Designing a nanobody against a bacterial DUF2283 protein

The starting design was a 116-residue nanobody (VHH) set against a bacterial DUF2283 domain-containing protein. Nothing here was measured: the structures were predicted, and every binding outcome was inferred from them.

Target sequence: MATVTKPSTKTQQIIARVLDIGRQIAQLGNEDIWLSYDREADVLYVNFGNRQKATDTIALNEIGVLLRYQGKKLVGITVLEVSKRVKGEQG

Starting nanobody: QVQLVESGGGLVRTGGSLRLSCAASGSDFSPHPFKWYRQAPGLQREWIATIVTKEFIRYASSVEGRFTGSRENEETVYLYLNNLEPEDTAVYYCEVIYFNTGESYWGQGTQVTVSS

Predicted starting complex, target first:
Amino acid sequence: MATVTKPSTKTQQIIARVLDIGRQIAQLGNEDIWLSYDREADVLYVNFGNRQKATDTIALNEIGVLLRYQGKKLVGITVLEVSKRVKGEQG
Amino acid sequence: QVQLVESGGGLVRTGGSLRLSCAASGSDFSPHPFKWYRQAPGLQREWIATIVTKEFIRYASSVEGRFTGSRENEETVYLYLNNLEPEDTAVYYCEVIYFNTGESYWGQGTQVTVSS
Repeated sequence: MATVTKPSTKTQQIIARVLDIGRQIAQLGNEDIWLSYDREADVLYVNFGNRQKATDTIALNEIGVLLRYQGKKLVGITVLEVSKRVKGEQG
Repeated sequence: QVQLVESGGGLVRTGGSLRLSCAASGSDFSPHPFKWYRQAPGLQREWIATIVTKEFIRYASSVEGRFTGSRENEETVYLYLNNLEPEDTAVYYCEVIYFNTGESYWGQGTQVTVSS
């Protein structure tokens, strides 16, 4: 490996987060995955694959999640109020 | 081809009200979500509202309490503009995103002019 310029501490922390996110994303399935985060509305869109067939949407209102289907195949998930989701105890 | 049609703009006095609509057509998939923006002359485009479901709608602080979004059905949304002020004068745009393809589409906009 050639000489690597050492990134700043802030950049190193961002890299660590991206690597962790990447590992988890890779485990979601065997299809291409792309994400879109709407900061103004605090909504995350997760999409699997690139199919064009009609889609049904099922709302899981109690957890604030929408499941998007193409036939019986899950093709996307919409997560509402993403930044407000705290699953563990806070210090 | 996906097409968005915005309508409902016009000239209104201060304190007046308008209803804007945005209708999407031309796709086998339902659009999701609908977003409203506006752009006044010489200013950057401003996000106004995101309509995800009938029950989940978020607004910019500048219009919260005065503007109300609603989702008529999977293909049509409204934006109710109440208590309009001259500062609300702008071209209002609708954007729809088809997340099965990653593509977004915009309408040509509808002019809202608020006179004193």

Residues are numbered sequentially along each chain, without an antibody numbering scheme, and belong to the nanobody unless marked as the target's.

The nanobody sat across the target's strands and neighboring loops. In CDR1, F29 lay along target residues Q52 to T55, H32 and P33 rested on target Y45, and K35 formed a salt bridge with target D38. CDR2 covered target A41, V43, L66 and L80, with R58 pairing with target E81. Framework W47 met target E40, and F99 in CDR3 lay against target S36 and Y45. This design was the first lead.

1. The first mutant combined F56I and G102R. F56 had rested on target V43, L80 and E81, while G102 had no steady partner. The pair was predicted to strengthen binding, and the mutant became the current lead. The pose shifted: I56 settled on target L66 and L80, R102 lay against target W34, and W47 gained target A41. V52 lost target L80, and F99 lost target S36. Isoleucine plausibly suited the two leucines, and arginine can stack on an indole ring, but neither substitution was tested alone.

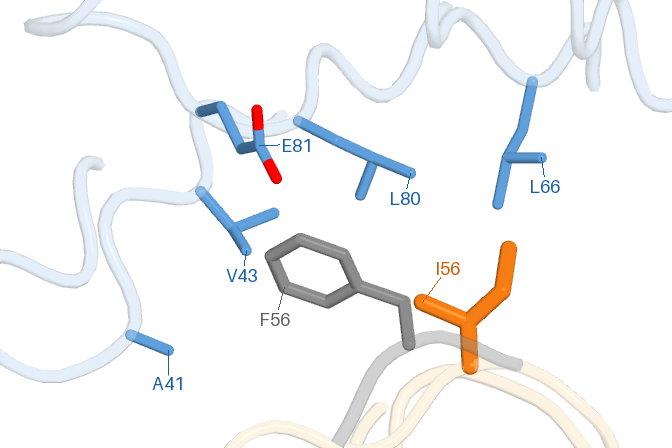
F56I near target V43, L66, L80 and E81, with the old side chain gray, the new one orange and target residues blue. Only one of the repeated predictions is pictured each time, with dashes for its possible hydrogen bonds; the text goes by what most predictions agree on, which may be fewer bonds.

2. R58N came with F99Q. In the current lead, R58 touched target A41, and F99 sat among target W34, Y45, N47, Q52 and R68. The mutant ranked lower and could not be placed reliably. A polar amide may have been a poor substitute for a ring between two target aromatics.

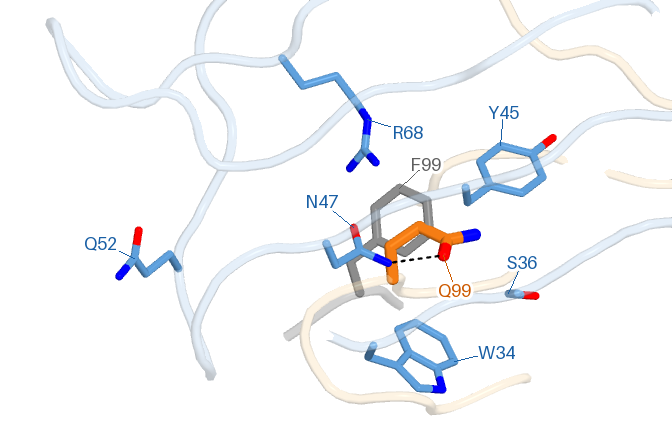
F99Q with target W34, Y45, N47, Q52 and R68.

3. Next came D28E, P33R, T53V and I56T. D28 and T53 had grazed target K53 and L66, respectively; P33 had rested on target Y45, and I56 on target L66 and L80. Predicted binding weakened greatly, with no dependable pose. Arginine may have crowded target Y45, while threonine offered the leucines less nonpolar surface.

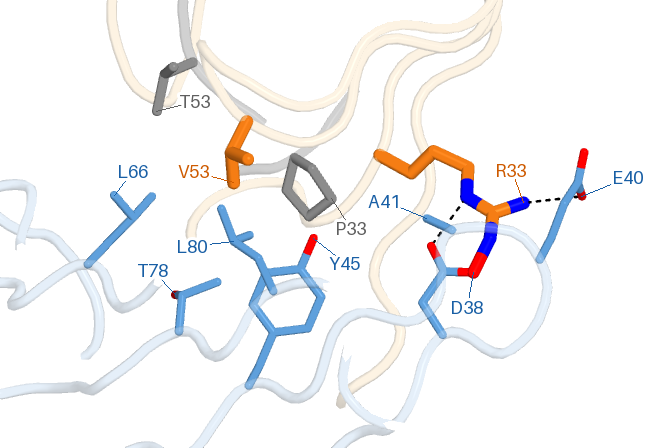
P33R and T53V with target Y45, L66, T78 and L80.

4. P33G and N100T altered the proline on target Y45 and an asparagine that brushed target Q52. They were computed to be unfavorable, and the binding mode was uncertain. Glycine leaves no side chain to meet the tyrosine and may also have loosened CDR1.

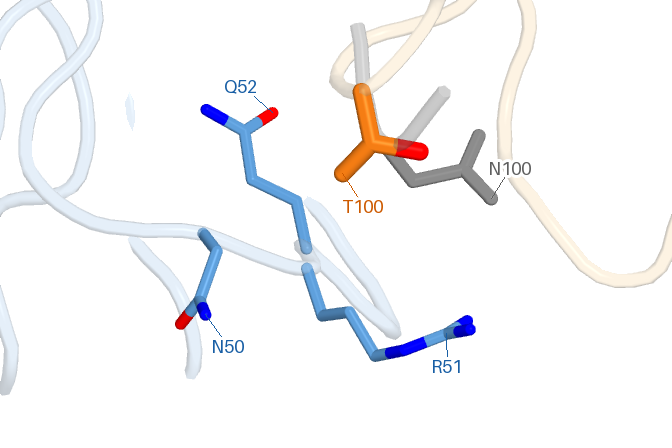
N100T, overlaid on the lead's pose, with target N50, R51 and Q52.

5. This mutant carried H32Y, P33M, R58S and R102W. H32 had no lasting contact, while P33, R58 and R102 met target Y45, A41 and W34, respectively. It ranked far lower and lacked a trustworthy pose. Two larger neighbors in CDR1 might have been hard to accommodate, though any of the four could have been responsible.

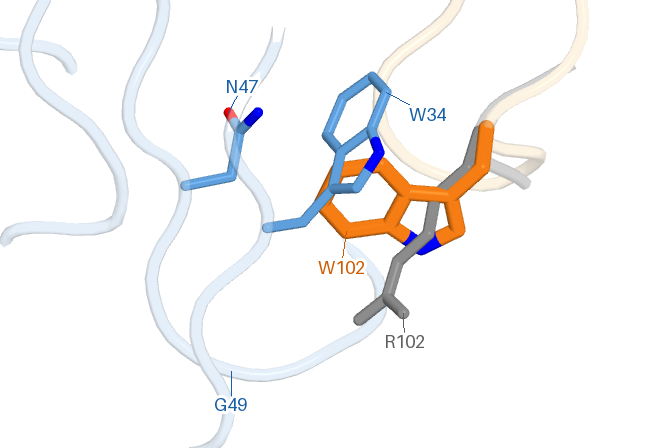
R102W, overlaid on the lead's pose, with target W34, N47 and G49.

6. F29Y, I56R, I97P and N100T were tried together. F29 had lain on target Q52 and K53, and I56 on target L66 and L80; I97 and N100 had only skimmed target W34 and Q52. The set was predicted to weaken binding, and no clear placement emerged. A charge beside the leucines, or a proline distorting the base of CDR3, could explain this.

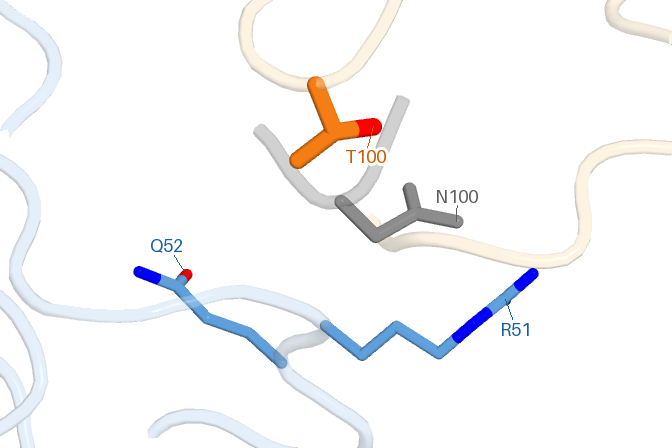
N100T, overlaid on the lead's pose, with target R51 and Q52.

7. P33T and T53W changed the contact with target Y45 and a light touch on target L66. The mutant ranked below the current lead, its pose unresolved. Both the branched threonine and the bulky tryptophan may have needed more room than was available.

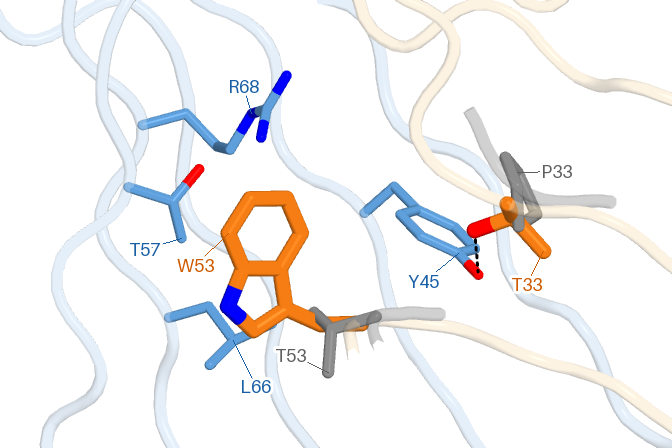
T53W and P33T with target Y45, T57, L66 and R68.

8. T53M and N100R lengthened two residues that had just reached target L66 and Q52, respectively. The combination was computed to be strongly unfavorable and gave no reliable complex. Those faint contacts did not explain so large a drop, although the new arginine may have been repelled by nearby target R51.

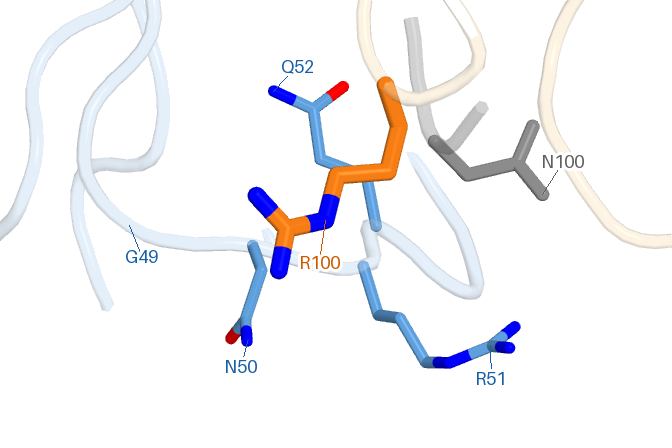
N100R, overlaid on the lead's pose, with target N50, R51 and Q52.

9. F29I was paired with V52Y. F29 had leaned on target Q52 and K53, and V52 had lightly touched target V43, Y45, L66 and T78. Binding was predicted to weaken sharply, with no convincing pose. Having four close neighbors, position 52 probably had little space for a ring.

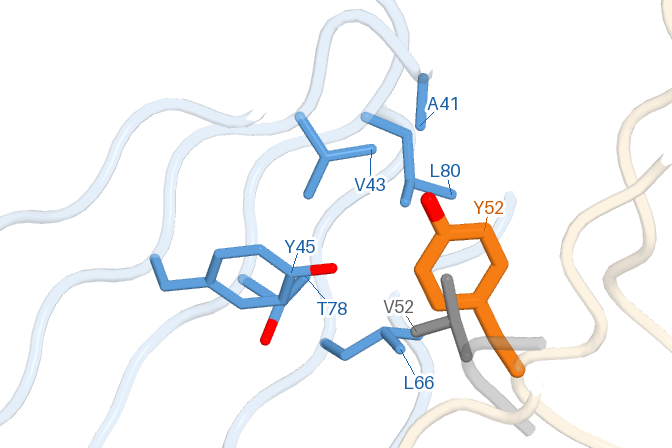
V52Y with target V43, Y45, L66 and T78.

10. H32E and F99Y replaced a histidine without a steady partner and the phenylalanine among target W34, Y45, N47, Q52 and R68. This mutant ranked lower. E32 formed a salt bridge with target R68, and F29 gained target R51, but Y99 held only target S36 and Y45. The lost contacts at 99 may have outweighed the new charge pair.

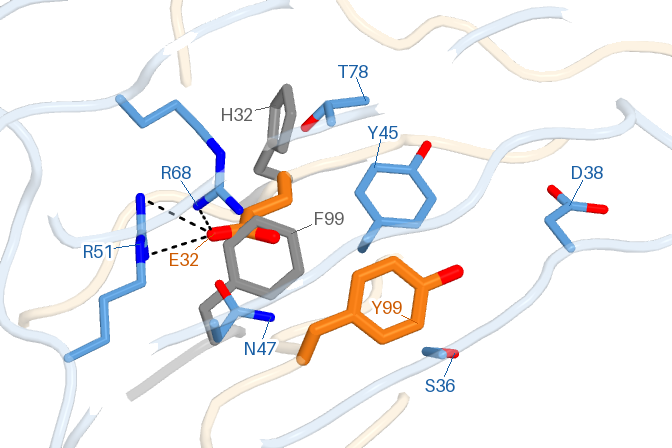
F99Y and H32E with target S36, Y45, N47 and R68.

11. F29Y returned alongside K35N, altering the ring on target Q52 and K53 and the lysine paired with target D38. The result was computed to be highly unfavorable, and the placement was doubtful. Short, neutral asparagine cannot keep that salt bridge, a likely cost, though F29Y may have contributed.

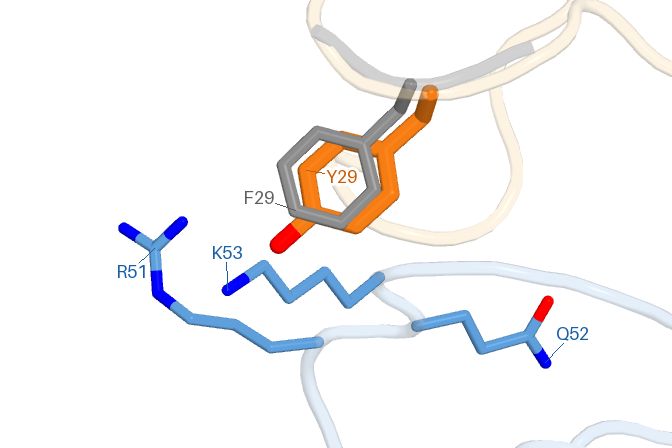
F29Y, overlaid on the lead's pose, with target R51, Q52 and K53.

12. F99G and N100S shortened adjacent CDR3 residues, one lodged against target W34, Y45 and their neighbors, the other grazing target Q52. The mutant ranked much lower and found no settled pose. Removing the ring presumably left a gap beside the target's aromatics.

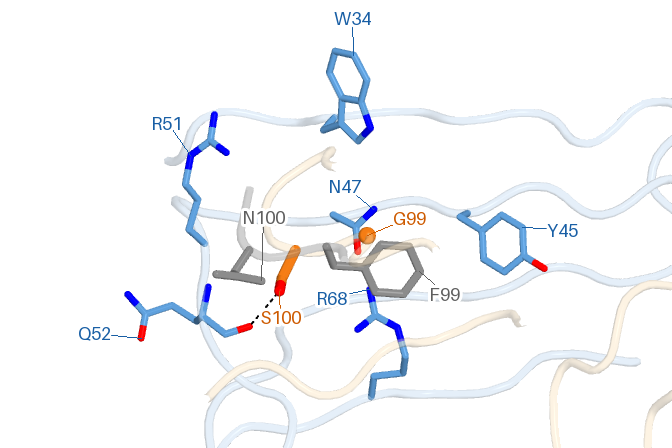
F99G and N100S with target W34, Y45, N47, R51 and Q52.

13. V52M and R102L changed the valine loosely ringed by target V43, Y45, L66 and T78, and the arginine on target W34. A large loss of binding was predicted, without a credible pose. Methionine may have been too long, or leucine a poor stand-in for arginine's flat, charged tip.

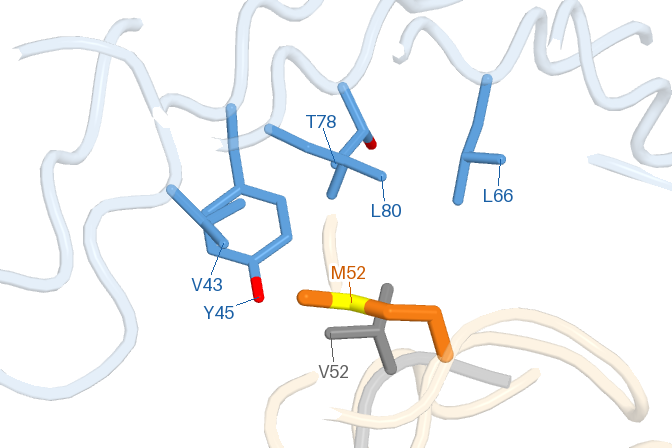
V52M with target V43, Y45, L66, T78 and L80.

14. T53N and F99E replaced the threonine near target L66 and the ring between target W34 and Y45. They were computed to be unfavorable, leaving the pose in doubt. As with glutamine, a polar side chain at 99 seemed ill suited to these aromatic neighbors.

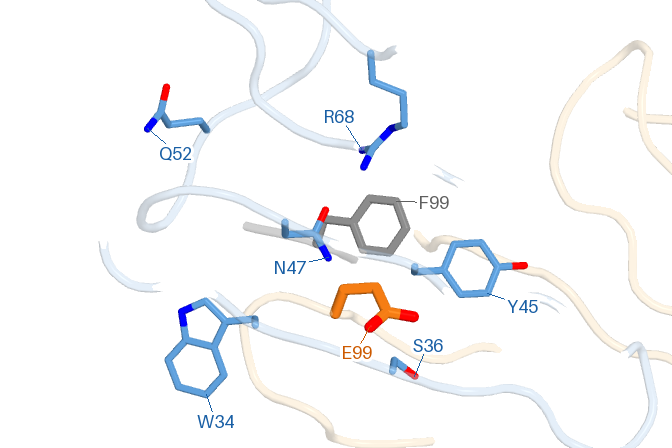
F99E with target W34, Y45, N47 and R68.

15. R58F was combined with N100A. R58 had touched target A41, and N100 had brushed target Q52. The mutant ranked higher and became the current lead. F58 spread over target A41, V43 and L80, a nonpolar patch that likely suited a ring. A100 lay against target R51 and made a backbone-to-backbone hydrogen bond with it, and F29 also reached that residue. Either substitution could have supplied the gain.

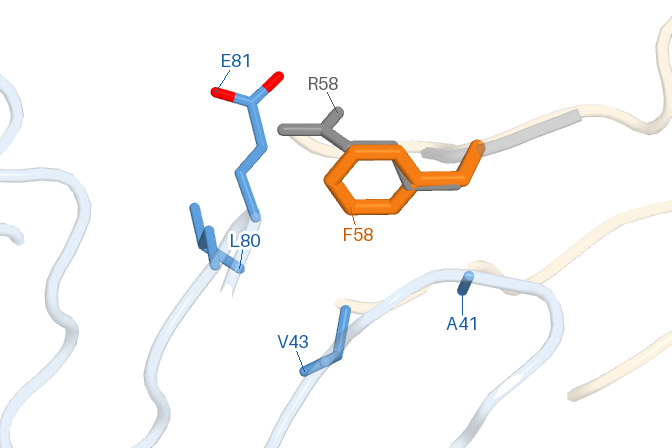
R58F with target A41, V43, L80 and E81.

16. H32D, P33A, T53P and F99M came together. H32 had skimmed target Y45, R68 and T78, and T53 target L66. P33 had rested on target Y45, and F99 on target W34, Y45, N47 and R68. Binding was predicted to strengthen greatly, and all four were carried forward. D32 lay on target Y45 and formed a salt bridge with target R68, which also hydrogen-bonded to the backbones of S30 and P31. A33 kept target Y45 and V52 gained it, while P53 met target T57 and L66. M99 fitted against target W34, S36, Y45 and N47, although A100 no longer packed against target R51. Flexible, nonpolar methionine may have filled the site while freeing target R68 for CDR1, but the credit belonged to the set.

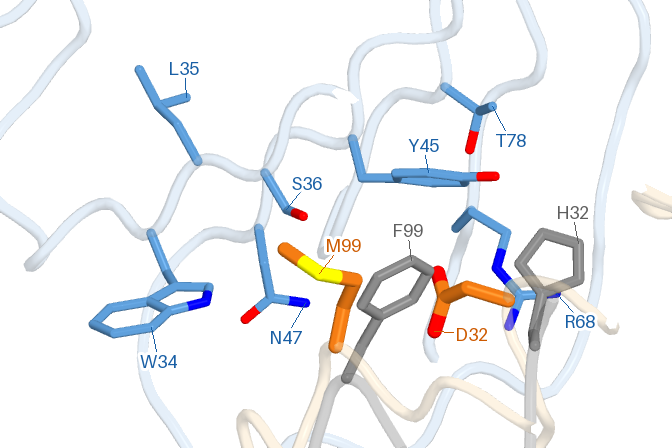
F99M and H32D with target W34, S36, Y45, N47 and R68.

17. V52L and F58R altered the valine on target Y45 and L66 and the ring on target A41, V43 and L80. The mutant ranked about level, and the current lead was retained. L52 met target V43 and Y45, while R58 exchanged nonpolar packing for a salt bridge with target E81. S30 gained another hydrogen bond to target R68, and T50 lost one to target D38. These trades may have roughly cancelled.

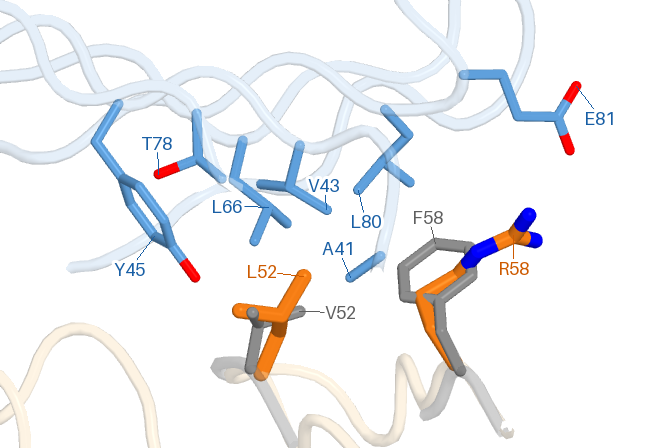
V52L and F58R with target A41, V43, Y45, L66, L80 and E81.

The best design was mutant 16, carrying H32D, P33A, T53P, F56I, R58F, F99M, N100A and G102R. It ranked far higher than the start and had a confidently predicted interface.

Final nanobody: QVQLVESGGGLVRTGGSLRLSCAASGSDFSPDAFKWYRQAPGLQREWIATIVPKEIIFYASSVEGRFTGSRENEETVYLYLNNLEPEDTAVYYCEVIYMATRESYWGQGTQVTVSS

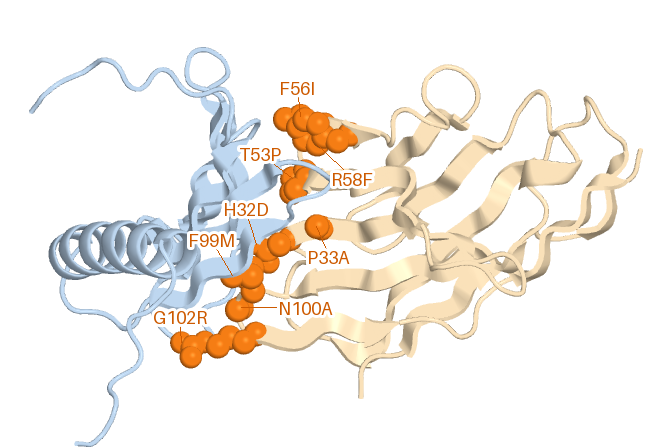
The final complex, with the target pale blue, the nanobody pale orange and side chains changed from the start as orange spheres.

Because substitutions always came in groups, preferences at single positions remained inferences. The predictions favored nonpolar cover for the target's strands: small A33 and V52 on target Y45, M99 between target W34 and Y45, P53 and I56 on target L66, and F58 over target A41, V43 and L80. Leucine at 52 with arginine at 58 served about equally well. Around that core, they favored D32 opposite target R68, K35 opposite target D38, R102 on target W34, and F29 and a small A100 along the target loop from R51 to K53. They disfavored mutants with long or bulky residues at 33 or 53, tyrosine or methionine at 52, polar residues at 56 or 99, glycine at 33 or 99, or replacements for F29, K35 or R102.